# An antibody Fv against an SRPBCC family protein

The binder, an antibody Fv, covers a patch of strands and neighbouring loops on an SRPBCC family protein from Hyphomicrobiales, where aromatic and aliphatic side chains lie among charged ones. All structures and binding effects here are computed predictions, not laboratory measurements.

Target sequence: MVEEVDAFVEIEGAKALIDWLGFVPSFHDARLIDIELSSNRSGRLRLEAFRMTDKIDEDGYFILDRRVLVTLTLGEIRAVNLDHFTTIGIVGHMQITRTDKRYRVTWDSSYGVEGCITANSLRIDFEPSHPERAVSEVA

Starting design: VH: QVQLQQSGGGLVQPGGSMKIFCAASGFTIDDLNMDWVRQSPEKGLEWVAEIFTEFYGYETYYAESVKGRFTITRDDSKSRMSLQMNSLRAEDTGIYYCSGYRGPLVYWGQGTTVTVSS VL: DIQLTQTPLSLPVSLGDQASISCRSSQSVQWGNGFSSLHWYLQKPGQSPKLLIYKASNRASGVPDRFSGSGSGTDFTLKISSVEAEDLGVYFCSQRKKGLTFGGGTKLEIK

This is the structural model for those sequences.
Amino acid sequence: MVEEVDAFVEIEGAKALIDWLGFVPSFHDARLIDIELSSNRSGRLRLEAFRMTDKIDEDGYFILDRRVLVTLTLGEIRAVNLDHFTTIGIVGHMQITRTDKRYRVTWDSSYGVEGCITANSLRIDFEPSHPERAVSEVA
Amino acid sequence: QVQLQQSGGGLVQPGGSMKIFCAASGFTIDDLNMDWVRQSPEKGLEWVAEIFTEFYGYETYYAESVKGRFTITRDDSKSRMSLQMNSLRAEDTGIYYCSGYRGPLVYWGQGTTVTVSS
Amino acid sequence: DIQLTQTPLSLPVSLGDQASISCRSSQSVQWGNGFSSLHWYLQKPGQSPKLLIYKASNRASGVPDRFSGSGSGTDFTLKISSVEAEDLGVYFCSQRKKGLTFGGGTKLEIK
């Protein structure tokens, strides 16, 4: 029996995202845009996230940049557990763990939908989004 | 100096309606998450409602005590936020503050008194 | 809802005293990345609240170093190493992990 361990850095596509962001994301304050599930046991989680820089704007705030759309693509989904399913989820922390054969994506939200999805495969893709639009930390 | 400037408020009978306003001076609110917080001697500081930025789809959230009666809105082009309060109760009496935050910086309005009394 | 309980409700001091105020949450306000969504405010008479400490231990801009915050999870403390007259007022803790809630307040006042 294999214990679950943190698996983010080992996910296909994760290294590119980490290099883009400059750190391993927890997706704190990311917006969960949608959850797609198919009867063929495939699915996607889409999040809009950002990078906080160490630069300060003229008002004393950290400048947020690298606004990015992140897609988690799940294959052979085994379990889905969602709570507080609403029109928006504001992620507080997302953890991705793995056994030898399975991934578990678990997130807790400050507002809206939270839960856990277990699947046999997981891939990360990302694309930059409107990087000049302002983003505010929820807390 | 930047400031949130509040207006509206006053005396209203139970069951009545009132709208209060919050406007930014010296800055824009489009990157601020915005709250209404009220204060009374009986309950201290009590969160009332929140409206998020465009990044979060302008979603709104309400305290259970005001759901269905209060509506928070914002107009970023005018740097203004408002709270429509319907079916007012004596328990809604208090000083209402608007507040906006971005990261570690937090702005508060000066407060406006709402008194619900027959 | 996450309830915040402050103790004491009233804290009489002499100027120059140390002061310590406790805030306890009904459930953890700490995220999995270790950061705690717990903040401290001071409200002076006739004024709106002003942020003193954010994320348990970080002083807001312009806040003197005699103020310090500590704690994690559910148990948090605000300390004032040497109370000055400008420090008198009501102190509130707040959390934003699940909505926004405030503690009941601690009045710091002269003995």
């Amino acid at each position: 029996m294999v214990e679950e361990v943190d698996a983010f850095v080992e996910i296909e596509g994760a290294k590119a995202l980490i290099d883009w962001l400059g750190f391993v994301p927890s997706f704190h304050d990311a917006r969960l845009i949608d959850i797609e599930l198919s009867s063929n046991r495939s699915g996607r989680l889409r999040l809009e996230a950002f990078r906080m820089t160490d630069k300060i704007d003229e008002d004393g705030y950290f400048i947020l940049d690298r606004r990015v759309l992140v897609t988690l693509t799940l294959g052979e989904i085994r379990a889905v557990n969602l709570d507080h399913f609403t029109t928006i989820g504001i992620v507080g922390h997302m953890q991705i763990t793995r056994t030898d054969k399975r991934y578990r994506v678990t997130w807790d939200s400050s507002y809206g939908v939270e839960g856990c999805i277990t699947a046999n495969s997981l891939r990360i893709d990302f694309e930059p989004s409107h990087p000049e639009r302002a983003v505010s930390e929820v807390a | 100096q930047v400031q949130l400037q509040q207006s509206g408020g006053g005396l209203v009978q139970p069951g009545g309606s009132m709208k209060i306003f919050c406007a930014a001076s010296g800055f824009t609110i489009d990157d601020l998450n915005m709250d209404w917080v009220r204060q009374s001697p009986e309950k201290g500081l009590e969160w009332v409602a929140e409206i998020f930025t465009e990044f979060y789809g302008y979603e709104t959230y309400y305290a259970e005590s005001v759901k269905g009666r209060f509506t928070i809105t914002r107009d970023d082009s005018k740097s203004r936020m408002s709270l429509q309060m319907n079916s007012l109760r004596a328990e809604d009496t208090g000083i209402y503050y608007c507040s906006g935050y971005r990261g570690p910086l937090v702005y508060w309005g000066q407060g406006t008194t709402v008194t619900v009394s027959s | 809802d996450i309830q915040l309980t402050q103790t004491p409700l009233s804290l009489p001091v002499s100027l120059g005293d140390q002061a310590s105020i406790s805030c306890r949450s009904s459930q953890s306000v700490q995220w999995g990345n270790g950061f705690s969504s717990l903040h401290w405010y001071l409200q002076k008479p006739g004024q709106s609240p002003k942020l003193l400490i954010y994320k348990a231990s970080n002083r807001a801009s312009g806040v003197p170093d005699r103020f310090s915050g500590s704690g994690s999870g559910t148990d948090f403390t605000l300390k004032i190493s040497s109370v000055e007259a400008e420090d008198l007022g009501v102190y509130f803790c707040s959390q934003r992990k699940k909505g926004l809630t405030f503690g009941g307040g601690t009045k710091l006042e002269i003995k």

Numbering runs sequentially along each chain, without an antibody numbering scheme. Initially, heavy-chain F55 and Y56 lie against target R31, light-chain W31 rests on a patch including target H28 and G92, and light-chain K98 pairs with target D108 and E114.

## Heavy-chain D30E, D31N and T53I

Q: What do these CDR-H1 and CDR-H2 replacements do to the starting design?

A: They give a predicted gain and are carried forward as the running best. N31 keeps the backbone hydrogen bond to target S136 and adds packing against target Y61, while the nonpolar I53 meets target V135. E30, like D30, makes no lasting contact. The added packing may help, but no replacement is tested alone.

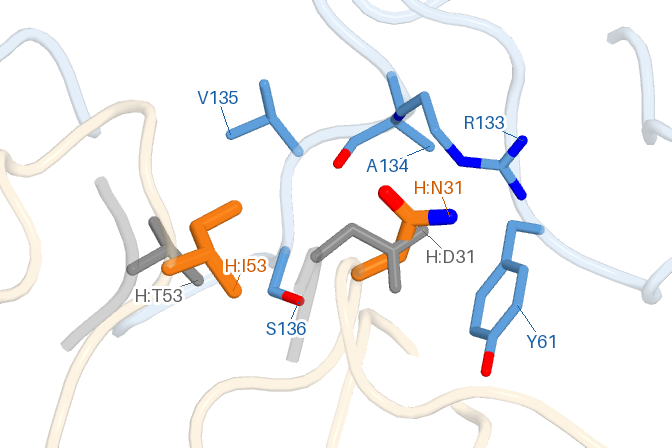
Heavy-chain D31N and T53I, old side chains gray and new orange, with target Y61, V135 and S136 in blue. Throughout, dashed lines are the polar contacts of just the one model drawn; the text goes by what most predictions agree on, which may be fewer bonds.

## Heavy-chain N31H, F55M and R102Y

Q: What follows from changing all three heavy-chain CDRs?

A: A large predicted loss follows. In the running best, F55 lies against target E48, F50, R67 and V135, and R102 forms a salt bridge with target D57. The new design cannot be placed reliably, so its contacts are unknown.

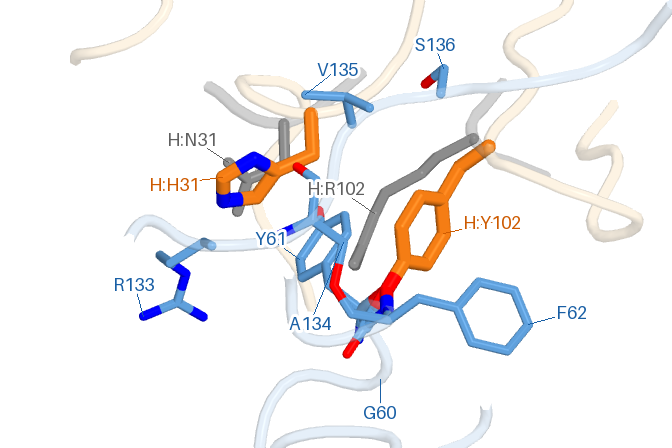
Heavy-chain R102Y and N31H with target Y61, F62 and S136.

## Heavy-chain E54L and Y101R

Q: How do leucine in CDR-H2 and arginine in CDR-H3 fare?

A: The predicted effect is roughly neutral, and neither is kept. L54 gives up the salt bridge to target R67, and R101 bonds to the backbone of target V138, where tyrosine packed. Hydrogen bonds to target S136 and F62 also disappear, with little net cost.

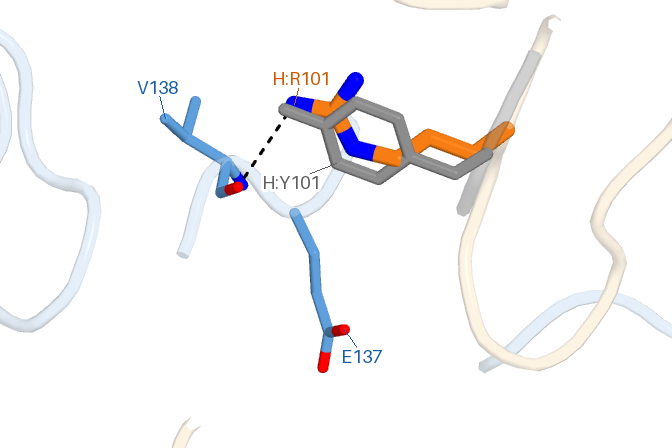
Heavy-chain Y101R with target E137 and V138.

## Heavy-chain N31H and F55L

Q: What if histidine in CDR-H1 accompanies leucine in CDR-H2?

A: The predicted effect is strongly negative, and no dependable pose emerges. Leucine may fail to reproduce the flat ring's fit against target F50 and R67, though H31 could also contribute.

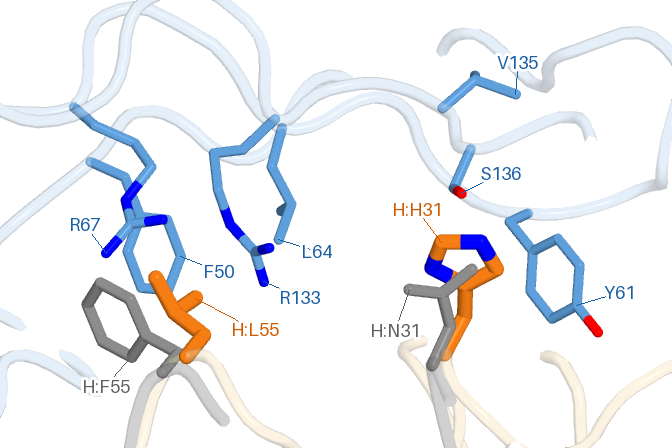
Heavy-chain F55L and N31H with target F50, Y61 and R67.

## Heavy-chain E59N and R102L

Q: What happens when CDR-H2 and CDR-H3 each shed a charge?

A: Predicted binding is about unchanged, so the running best stands. N59 sits more fully against target I88. In a shifted pose, L102 trades arginine's polar bonds for packing with target M52, F62 and L64, a hydrophobic patch that plausibly compensates.

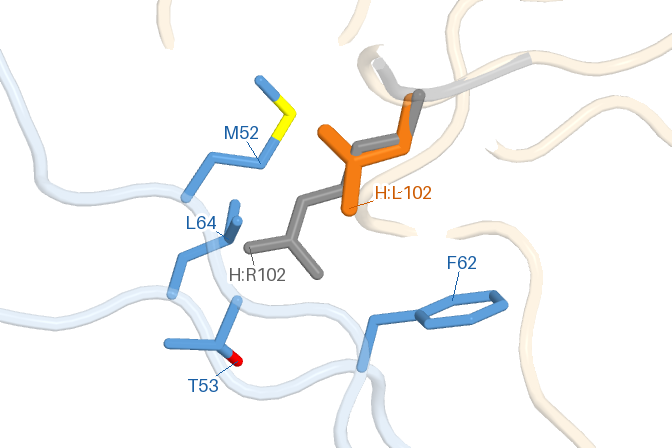
Heavy-chain R102L with target M52, F62 and L64, the old binder overlaid on the new pose.

## Heavy-chain L32I and light-chain K98N

Q: How does this pairing of CDR-H1 and CDR-L3 replacements perform?

A: It brings a large predicted loss. I32 lacks leucine's contact with target Y61. The short, neutral N98 loses both the salt bridge to target E114 and the hydrogen bond to the backbone of target S109. Either replacement could be responsible.

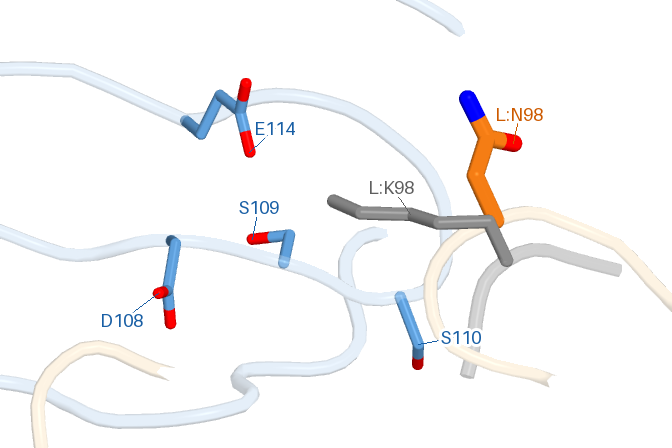
Light-chain K98N with target D108, S109 and E114.

## Heavy-chain F55L and G57D

Q: What comes of putting leucine and aspartate into CDR-H2?

A: The result is a large predicted loss, without a trustworthy pose. G57 only grazes target R31 beforehand. Losing the F55 ring or adding an acid near target D29 are both possible causes.

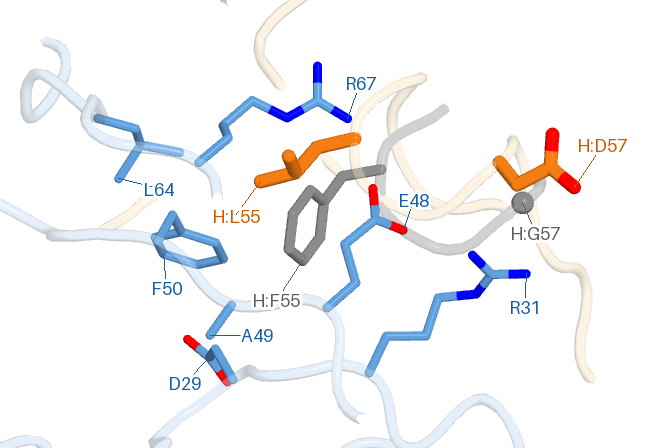
Heavy-chain F55L and G57D with target D29, R31 and F50.

## Heavy-chain F55Y and light-chain G99R

Q: What about a hydroxyl on the CDR-H2 ring and arginine in CDR-L3?

A: The predicted effect is sharply negative. Arginine may crowd the spot where glycine brushes target S110 and Y111, or the hydroxyl may be poorly accommodated. The pose is too uncertain to tell.

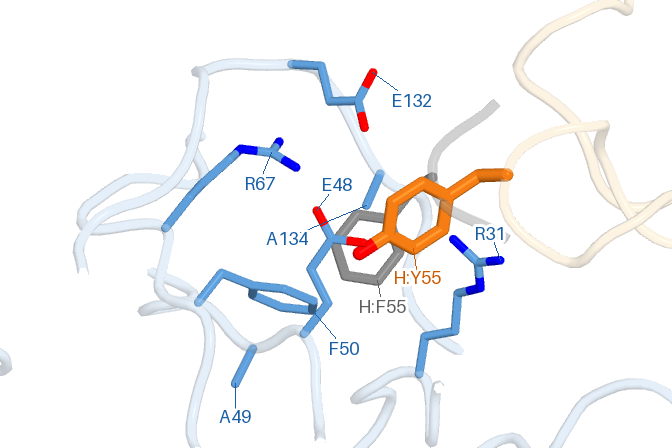
Heavy-chain F55Y with target R31, E48, F50 and R67.

## Heavy-chain E54I, light-chain R96S and K98M

Q: How does neutralizing these CDR-H2 and CDR-L3 residues turn out?

A: It produces a large predicted loss and no reliable placement. The new side chains cannot form the earlier salt bridges to target R67 and E114. Since the design carrying E54L is neutral, suspicion leans toward the light-chain replacements.

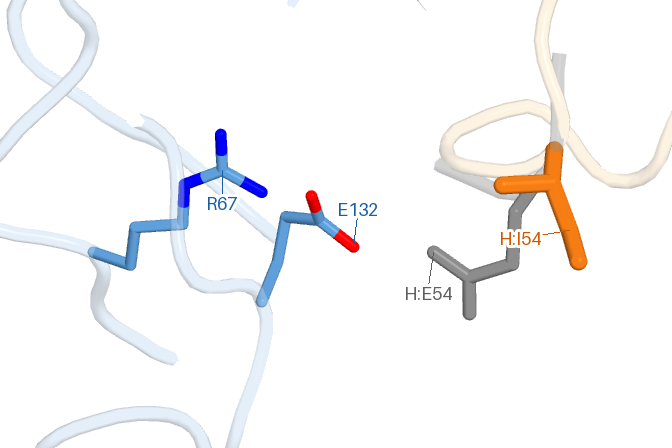
Heavy-chain E54I with target R67 and E132.

## Heavy-chain N33K and L105W, light-chain K97E

Q: What do charge changes in CDR-H1 and CDR-L3 do alongside a CDR-H3 tryptophan?

A: Their predicted effect is strongly negative. Beforehand, L105 rests on target Y61 and K97 lies near target D108. Crowding by tryptophan or repulsion between acids is conceivable, but no settled pose supports either.

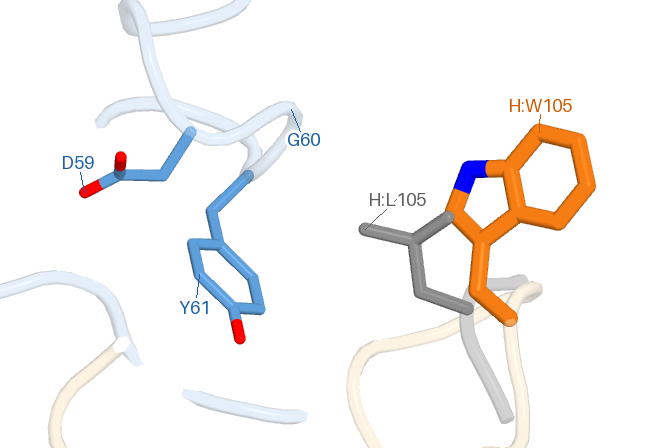
Heavy-chain L105W with target D59, G60 and Y61, the variant overlaid on the earlier pose.

## Heavy-chain N31W, N33T and G103T

Q: How does a CDR-H1 tryptophan fare with threonines in CDR-H1 and CDR-H3?

A: The design shows a large predicted loss. Position 31 leaves target Y61 and S136 for target F62 and L64, and neither threonine finds a lasting partner. The pose shifts, perhaps to fit the bulky ring, and CDR-H2 loses packing with target V135 and V138.

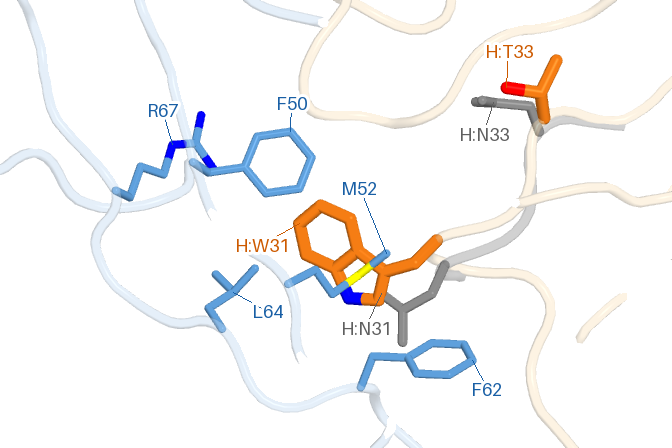
Heavy-chain N31W and N33T with target F62 and L64, the old binder overlaid on the new pose.

## Heavy-chain L32F and N33Y

Q: What is the effect of adjacent aromatics in CDR-H1?

A: The predicted effect is negative. F32 retains contact with target Y61, while Y33 engages nothing steadily. Polar bonds to target S136, R67 and F62 vanish, but they also vanish in the neutral E54L and Y101R design, so the contacts leave this loss unexplained.

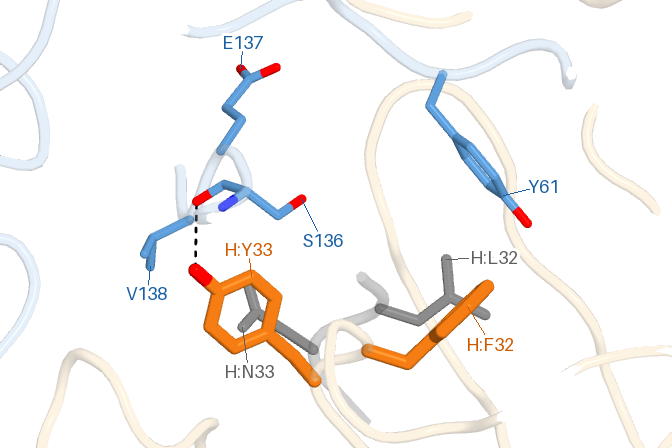
Heavy-chain N33Y and L32F with target Y61, S136 and V138.

## Heavy-chain E59L and R102W

Q: What if hydrophobic residues take these CDR-H2 and CDR-H3 positions?

A: There is little predicted change, and neither is adopted. L59 only brushes target I88. As the pose shifts, W102 spreads over target F50, M52, F62 and L64 and bonds to the backbone of target T53, possibly offsetting arginine's lost interactions.

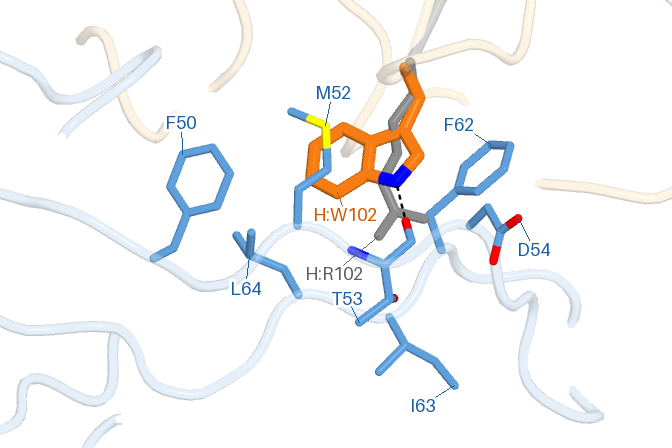
Heavy-chain R102W with target F50, M52, F62 and L64, the old binder overlaid on the new pose.

## Heavy-chain F52M and G57Q

Q: How do methionine and glutamine fare in CDR-H2?

A: They yield a predicted gain and join the running best. Q57 lies against target R31, which glycine hardly reaches. M52 gives up phenylalanine's packing with target I90, Y111 and V138, keeping only a light touch on I90. The glutamine contact may outweigh this, though the effects are not separated.

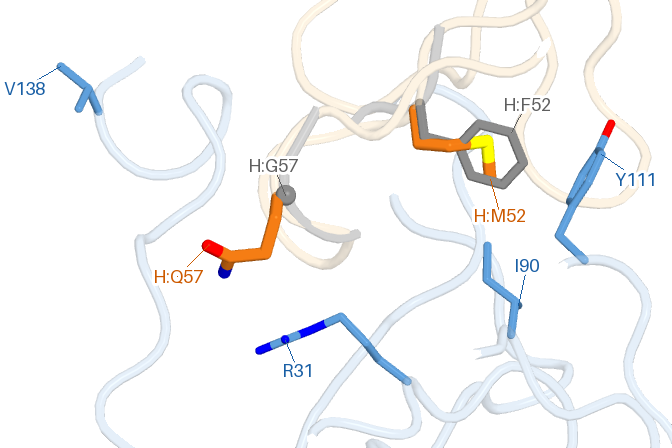
Heavy-chain F52M and G57Q with target R31, I90 and Y111.

## Heavy-chain Y56N and G103L

Q: What happens with a smaller side chain in CDR-H2 and a larger one in CDR-H3?

A: A large predicted loss results, and the pose shifts. N56 still meets target R31 and I90 but loses tyrosine's packing and hydrogen bond with target D29, perhaps for lack of reach. L103 merely grazes target F62.

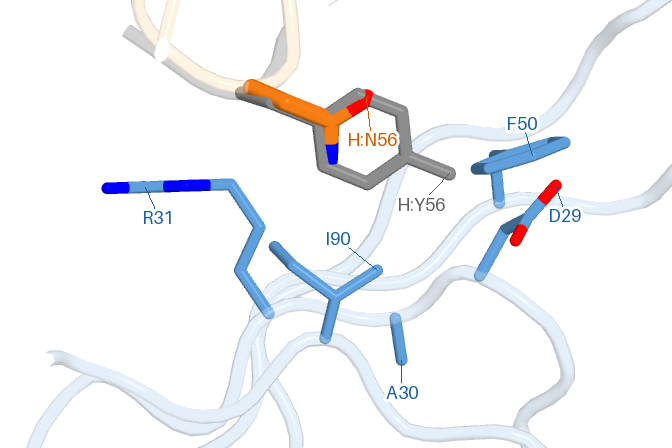
Heavy-chain Y56N with target D29, R31 and I90.

## Heavy-chain G103E and light-chain L100R

Q: What do an acid in CDR-H3 and a base in CDR-L3 bring?

A: The predicted effect is positive, and both enter the running best. Unlike glycine, E103 packs against target M52 and F62 and forms a backbone-to-backbone hydrogen bond with F62. Heavy-chain P104 and Y107 gain contacts with target I56 and Y61, respectively, suggesting a better-seated loop. R100, like leucine, has no lasting target contact but could act indirectly.

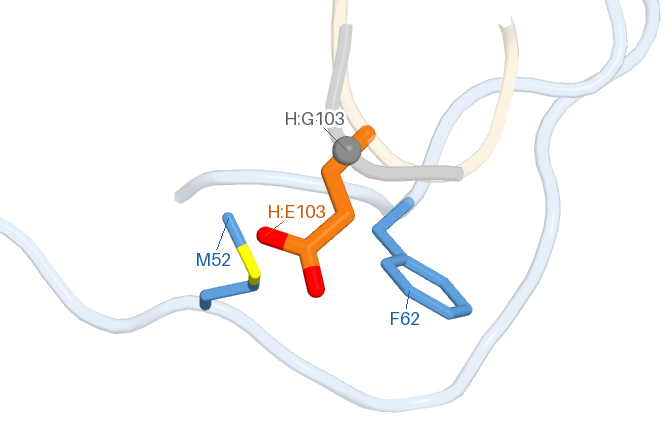
Heavy-chain G103E with target M52 and F62.

## Heavy-chain F55Y and R102K, light-chain K98R

Q: How do these chemically conservative replacements in CDR-H2, CDR-H3 and CDR-L3 compare?

A: They give a large predicted loss. Y55 keeps the ring's contacts and adds a hydrogen bond to the backbone of target E48. R98 gains target H84 and G112 but loses the salt bridge to target D108, and K102 lets go of target F62 and L64. These mixed changes do not clearly explain so large a loss.

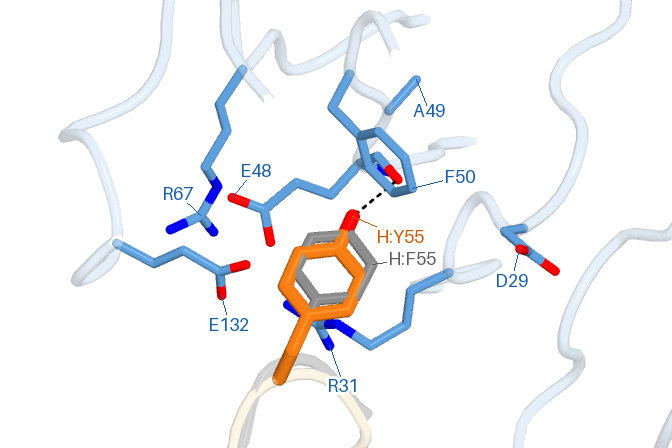
Heavy-chain F55Y with target R31, E48, F50 and R67.

## The final design and what the target wants

The overall best carries heavy-chain D30E, D31N, F52M, T53I, G57Q and G103E with light-chain L100R, for a large predicted gain over the start and a confidently modelled interface.

Final design: VH: QVQLQQSGGGLVQPGGSMKIFCAASGFTIENLNMDWVRQSPEKGLEWVAEIMIEFYQYETYYAESVKGRFTITRDDSKSRMSLQMNSLRAEDTGIYYCSGYREPLVYWGQGTTVTVSS VL: DIQLTQTPLSLPVSLGDQASISCRSSQSVQWGNGFSSLHWYLQKPGQSPKLLIYKASNRASGVPDRFSGSGSGTDFTLKISSVEAEDLGVYFCSQRKKGRTFGGGTKLEIK

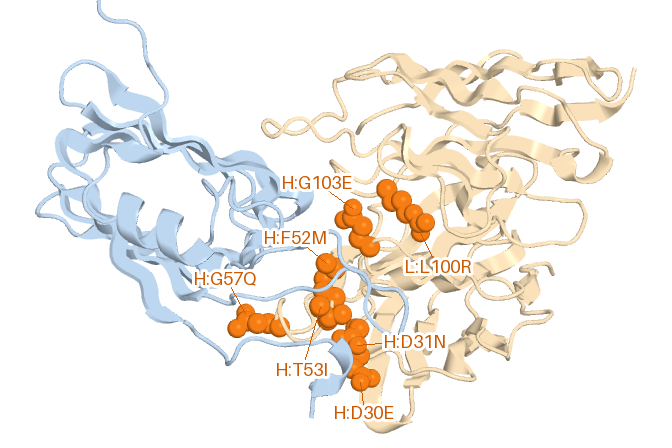
The final complex, target pale blue and binder pale orange, with side chains that differ from the start as orange spheres.

Around target R31, the predictions favor aromatic heavy-chain F55 and Y56, with the long, neutral Q57 alongside. At the target's Y61 and F62 loop, they favor close packing by heavy-chain L32, P104, L105 and Y107, plus hydrogen bonds to its backbone from heavy-chain R102 and E103. Position 102 also appears to tolerate leucine or tryptophan. Near the acidic target D108 and E114, they favor light-chain lysines 97 and 98 beside the broad ring of light-chain W31.

The predictions disfavor every design that replaces heavy-chain L32, N33, F55 or Y56, or light-chain K97 or K98. Those replacements always come with others, so these are positions to change cautiously, with their individual contributions unresolved.